# Mutating a minibinder against a SUKH-3 immunity protein

The target is a SUKH-3 immunity protein from a Streptosporangiaceae toxin-antitoxin system: MDHYCRLLDTAQWLEVGMSWTAIQSLAAPLSVADVAERLAGPEADIRMLDVREGPLYVPAVHIADCGSSIMLLDHVGEVVSWVPGLMDRLSEGARLWNVGWHVNGGNRLVYAVDGRVLVEVPALDRTAVYGAEPHALNHVLHLLPDPFTPLSKASAMAIIEMESGASLDLEWLEADQMAVILGHGE

The starting binder has 67 residues: MSKKKKKKKLESYEPALKVSIKSFEKLIKLFEKNPDDEKSKEVLKELKNNKESIKKYYDKVVEELKK

The two are predicted to dock like this:
Amino acid sequence: MDHYCRLLDTAQWLEVGMSWTAIQSLAAPLSVADVAERLAGPEADIRMLDVREGPLYVPAVHIADCGSSIMLLDHVGEVVSWVPGLMDRLSEGARLWNVGWHVNGGNRLVYAVDGRVLVEVPALDRTAVYGAEPHALNHVLHLLPDPFTPLSKASAMAIIEMESGASLDLEWLEADQMAVILGHGE
Amino acid sequence: MSKKKKKKKLESYEPALKVSIKSFEKLIKLFEKNPDDEKSKEVLKELKNNKESIKKYYDKVVEELKK
Repeated sequence: MDHYCRLLDTAQWLEVGMSWTAIQSLAAPLSVADVAERLAGPEADIRMLDVREGPLYVPAVHIADCGSSIMLLDHVGEVVSWVPGLMDRLSEGARLWNVGWHVNGGNRLVYAVDGRVLVEVPALDRTAVYGAEPHALNHVLHLLPDPFTPLSKASAMAIIEMESGASLDLEWLEADQMAVILGHGE
Repeated sequence: MSKKKKKKKLESYEPALKVSIKSFEKLIKLFEKNPDDEKSKEVLKELKNNKESIKKYYDKVVEELKK
């Protein structure tokens, strides 16, 4: 909890927009290359890009192996949420958690398993939970505070770390990181 | 919030808003290549609205930083 509060207070540029996803295989190992192929197709292009400003130059989603999971970061929240069927594809044979927001709103927490979105929590509001199995996250959703408090975003990020083992920190955000290049085949 | 602290926050936001605008522009181009898909048309309309909203906010941030 305190870690993500401090992160968001320090890296204030994340408040403009963020989409953070963790993907954890159910059985067969998933690699960065496997997830990149799901994102961008066969022969996916992976480059090292600055996390904060790299996407200014090329459409990309940052990707990292966190040991127990693969994580994706799109700091404007557009790709993973807007491409139809992408969360289904990303979650095949896996569990997937996503938190996202942008200055226009659209705050949400999503949970998918094996090609199906099971839980959606719009506005990060623990009282308005939807999806094919809306109870699937009941063991952690009580950790979300009132959606109109400063803690709601940090709490959702903490839930993703608790569930997946993925984490974000300032050191990672301030370095060049692997990024999957999008927009292949214009 | 102090003037110095507000300025630092807006300086942090300004490049991220540029990235956001560029990202929406690229997504809009991607969805414009597939205009007959009904879902793509709805997404495209929302992407354009989001881009315009973010551009207005970006303009406000730039103006505030000039003060």

The binder's first helix lies along a largely nonpolar target surface that includes W13, V16, L56, P59 and V76. Its second helix meets target W82, V103 and N104. All structures and outcomes here are computational predictions, not measurements. Each design is made from, and compared with, the best one so far, called the baseline.

1. Would S12W, Y13F and I54L make the binder better? Probably not; it looks worse. In the first helix, binder S12 hydrogen-bonds to the backbone of target W13, and binder Y13 to target E15. In the second, I54 only grazes target N104. Removing both hydroxyls may cost those bonds, but the variant cannot be placed reliably, and no single mutation can be blamed.

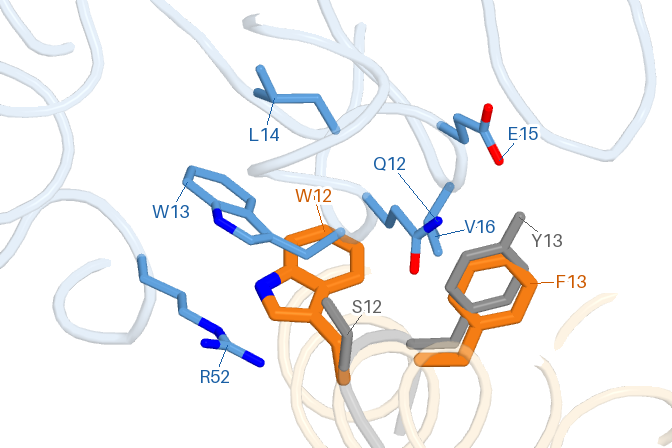
S12W and Y13F, overlaid on the baseline pose near target W13 and E15, with old side chains gray, new ones orange and target residues blue. The close-ups each come from a single predicted structure, whose polar contacts are dashed; the text counts only contacts that most of the models share.

2. Would you expect A16L, E46H and L47E to help the binder engage the target? No, they should hinder it greatly. Binder A16 nestles against target W13 and V16, while E46 and L47 in the second helix meet target W82. The new arrangement is uncertain, but leucine may crowd alanine's spot, and glutamate puts a charge where a nonpolar contact was.

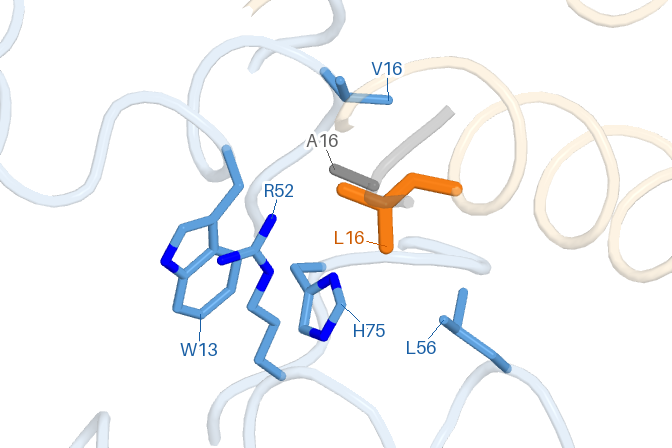
A16L beside target W13, V16 and L56.

3. True or false: a design with K22L, L27N and E46V would outperform the baseline? False, it is predicted to fall far short. The original residues touch target L56, V79 and W82, respectively. With no dependable model of the new contacts, one guess is that polar asparagine replaces leucine poorly beside target V79.

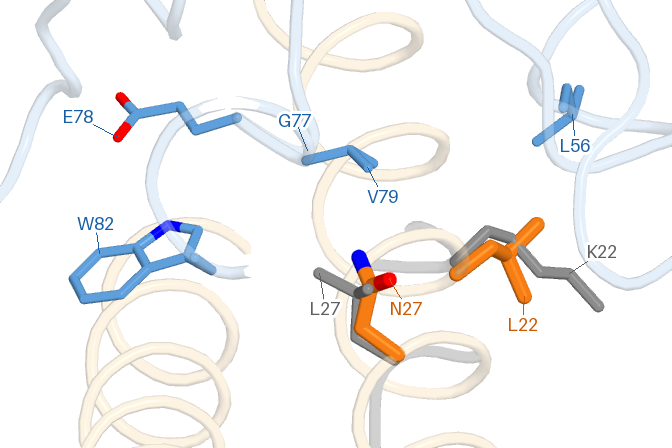
L27N and K22L near target L56, V79 and W82.

4. Which way does predicted affinity move with S20H? Sharply downward. Binder S20, in the first helix, only brushes target V16 and V76. Histidine could reach farther, but this design finds no convincing position on the target, so contacts cannot explain the drop.

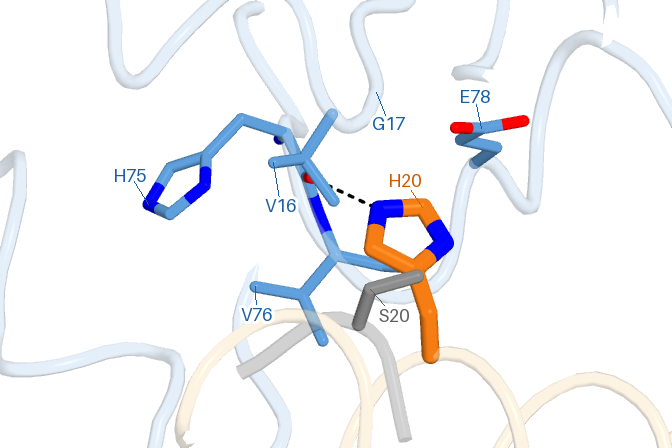
S20H near target V16, H75 and V76.

5. What binding outcome would you expect from S20H together with K26N? Likely improved, and this design becomes the baseline. Binder H20 now rests against target V16 and V76 and hydrogen-bonds to the H75 backbone. Farther along the helix, N26 bonds to the backbone of target L56, where lysine reached that of P55, and stays against target P59. Since S20H alone fares badly, the shorter residue at 26 may let the helix settle in a way that accommodates histidine.

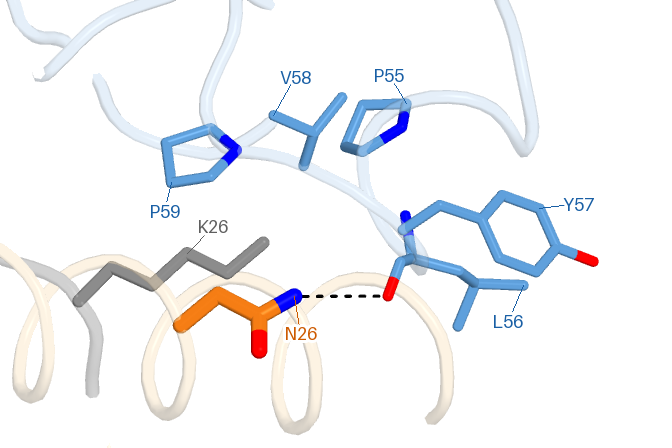
K26N beside target P55, L56 and P59.

6. Would K9H and K39G improve on this baseline? Probably not; the design looks far worse. Binder K9, in the first helix, skims target Q12, and K39, in the second, leans on target P84. Glycine removes a side chain and can loosen a helix, but the modelled complex is too uncertain to show a cause.

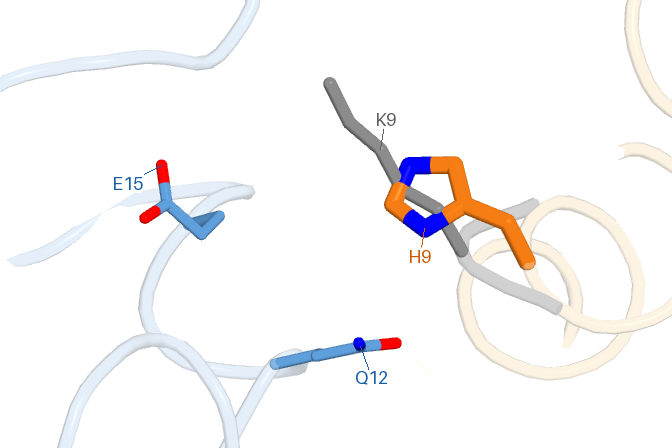
K9H near target Q12 and E15.

7. Would you expect K9Y, L47D and Y57F to aid engagement? No, they should hinder it severely. In the baseline, binder K9 lightly touches target Q12, binder L47 meets target W82, and binder Y57 meets target V103. Their replacements cannot be positioned with confidence, though a short, charged aspartate is plausibly a poor substitute for leucine beside tryptophan.

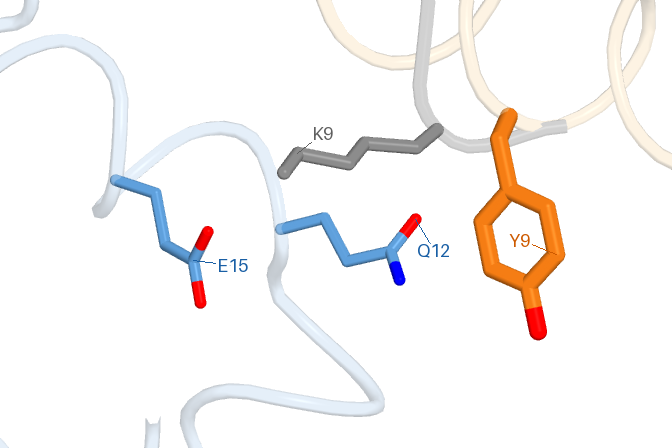
K9Y, overlaid on the baseline pose near target Q12 and E15.

8. True or false: Y13L, S23E and V43M would beat the baseline? False, predicted binding is much poorer. Binder Y13 covers target E15 and V16, S23 sits against target V76, and V43 touches target P84. No trustworthy pose emerges, but a larger, charged residue at 23 may fit badly against valine.

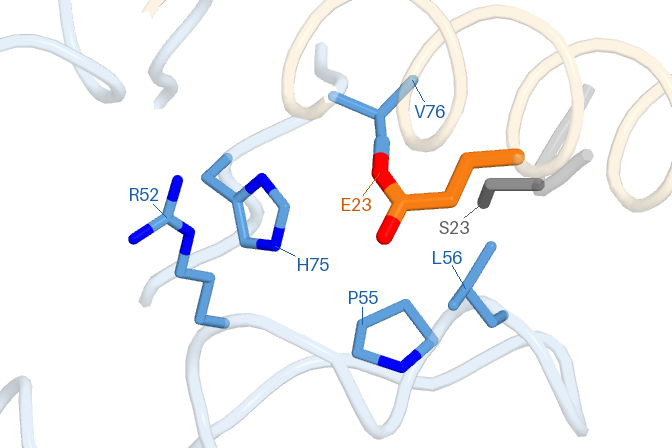
S23E among target P55, L56 and V76.

9. Where does modelled affinity go with L17Y, S23Y and K39Y? Steeply down. The original residues contact target V16, V76 and P84, respectively. Three bulky rings may be more than these surfaces can accommodate, although the new contacts remain unresolved.

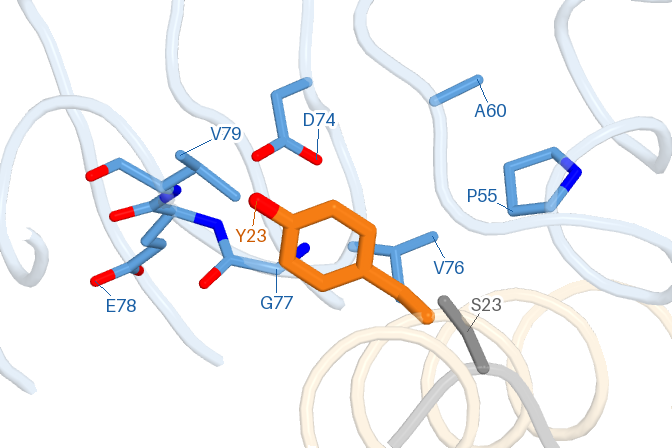
S23Y, overlaid on the baseline pose near target P55, V76 and V79.

10. How should H20G compare with the baseline? Binding is likely impaired. Glycine gives up histidine's contact with target V16 and its bond to the H75 backbone, and scarcely reaches V76. Binder V19 gains contact with target H75, but S23 loses target V76 and N26 loses its bond to target L56. The histidine thus appears to help seat this stretch of the first helix.

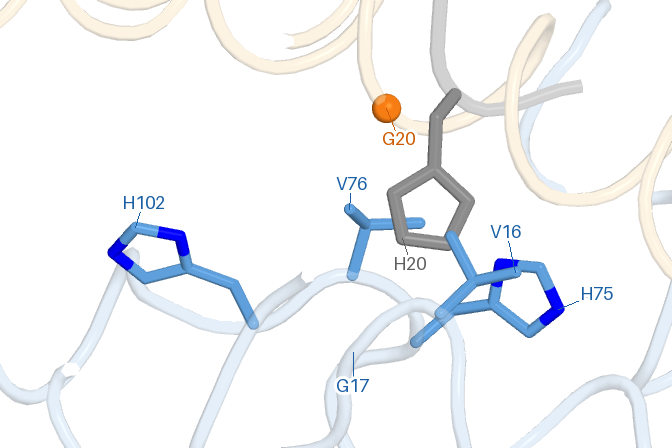
H20G near target V16, H75, V76 and H102.

11. Would K9H alone make the binder better? Probably not; it looks far worse, with no reliable placement on the target. Lysine's faint contact with target Q12 does not explain so large an effect. The result does show that design 6 could have suffered even without K39G.

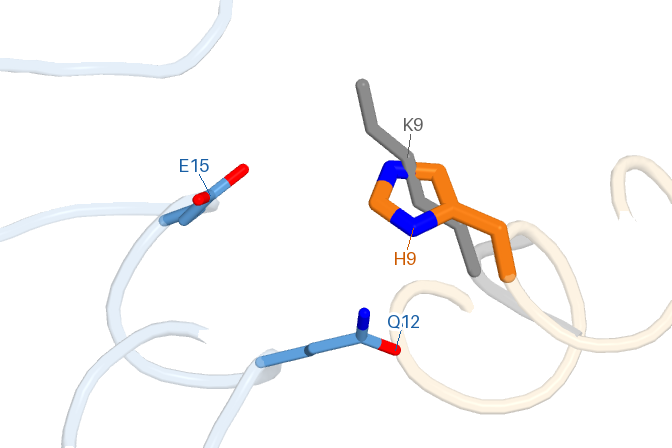
K9H, overlaid on the baseline pose beside target Q12 and E15.

12. Would you expect E46R to help the binder engage? Yes, it should help greatly, and it is carried into the baseline. Arginine keeps this second-helix position against target W82 and adds a salt bridge to target E78, plausibly turning repulsion between two acids into attraction. Elsewhere, binder H20 engages target H75 more fully and V19 reaches target P55, while binder N50 loses touch with target W82.

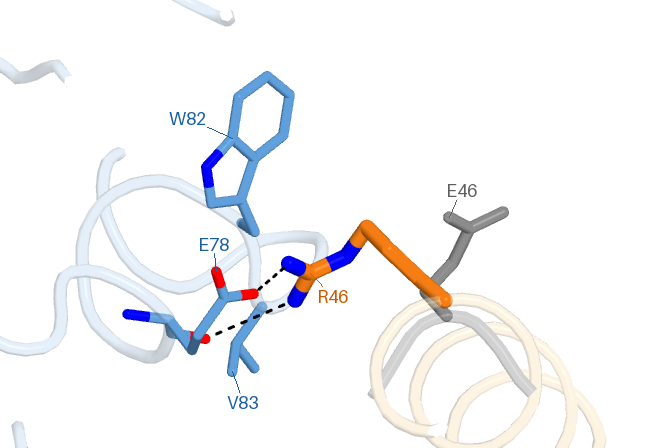
E46R beside target E78, W82 and V83.

13. True or false: adding F31Y, N50M and I54T would outperform that design? True, binding is predicted to improve, and all three join the baseline. In the second helix, M50 trades asparagine's hydrogen bond to target E78 for packing across target E78, H102 and N104. Binder T54 exchanges isoleucine's contact with target H102 for a hydrogen bond to N104. First-helix position 31 only grazes target V83 with either ring. The contacts point toward 50 and 54, but no mutation is tested separately.

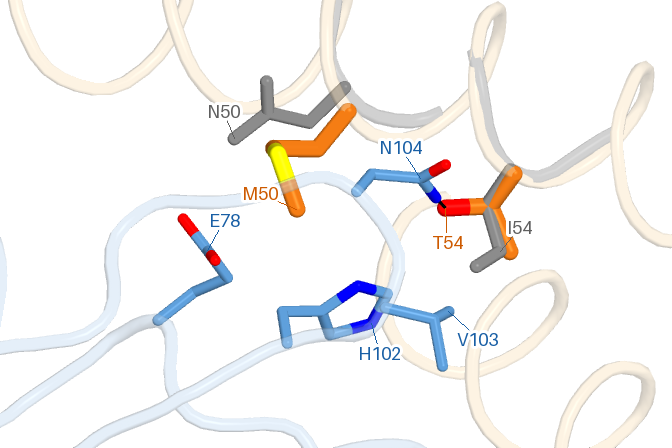
N50M and I54T near target E78, H102 and N104.

14. Which way does expected affinity move with F24L, L27K and R46I? Far downward. Binder L24 loses phenylalanine's contacts with target V76 and E78, and I46 keeps target W82 but forfeits the E78 salt bridge. Binder H20 also loses hydrogen bonds to target H75 and H102. Binder K27 leaves target P59 for V79, a salt bridge to D74 and a bond to the G77 backbone. These gains, and new bonds from binder S53 and T54, apparently cannot offset the losses.

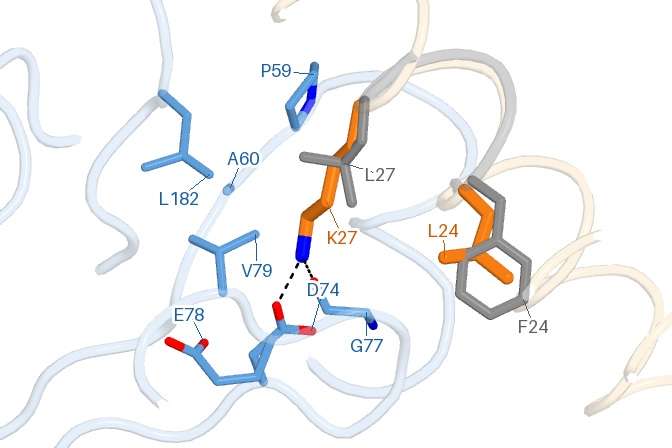
L27K and F24L among target P59, D74, G77 and E78.

15. What outcome would you expect from K22V? Binding is likely comparable, so the baseline keeps lysine. Both residues reach from the first helix to target L56, suggesting that this contact relies on a hydrocarbon surface more than on charge.

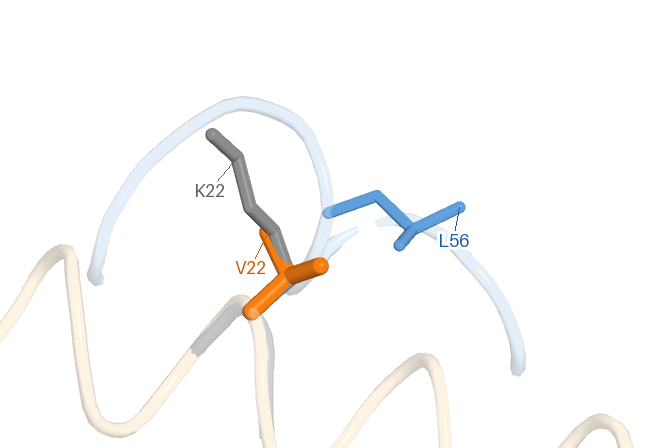
K22V beside target L56.

The best overall is design 13, which carries S20H, K26N, F31Y, E46R, N50M and I54T. It has a confidently modelled interface and is predicted to bind far better than the start: MSKKKKKKKLESYEPALKVHIKSFENLIKLYEKNPDDEKSKEVLKRLKNMKESTKKYYDKVVEELKK

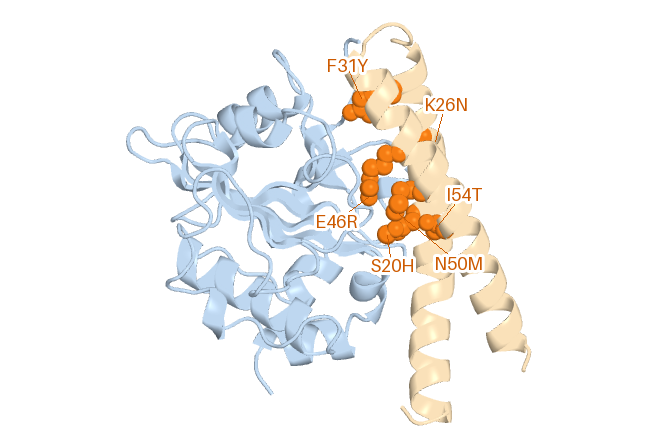
The final complex, with the target pale blue, the binder pale orange and side chains that differ from the start as orange spheres.

On the binder's first helix, the predictions favor histidine at 20, against target V16, H75 and V76, provided it comes with asparagine at 26, which bonds to the target's L56 backbone. Position 22 accepts lysine or valine. On the second helix, the clearest preference is arginine at 46, which pairs with target E78 while lying against W82. Flexible, nonpolar methionine at 50 and hydrogen-bonding threonine at 54, both near target N104, are favored as a set with tyrosine at 31.

The predictions argue against histidine at binder position 9, glycine at 20 and glutamate at 46. More tentatively, since the evidence comes from combined mutations, they favor keeping 16 and 23 small, 24 aromatic and 27 nonpolar, and avoiding acidic side chains at 47.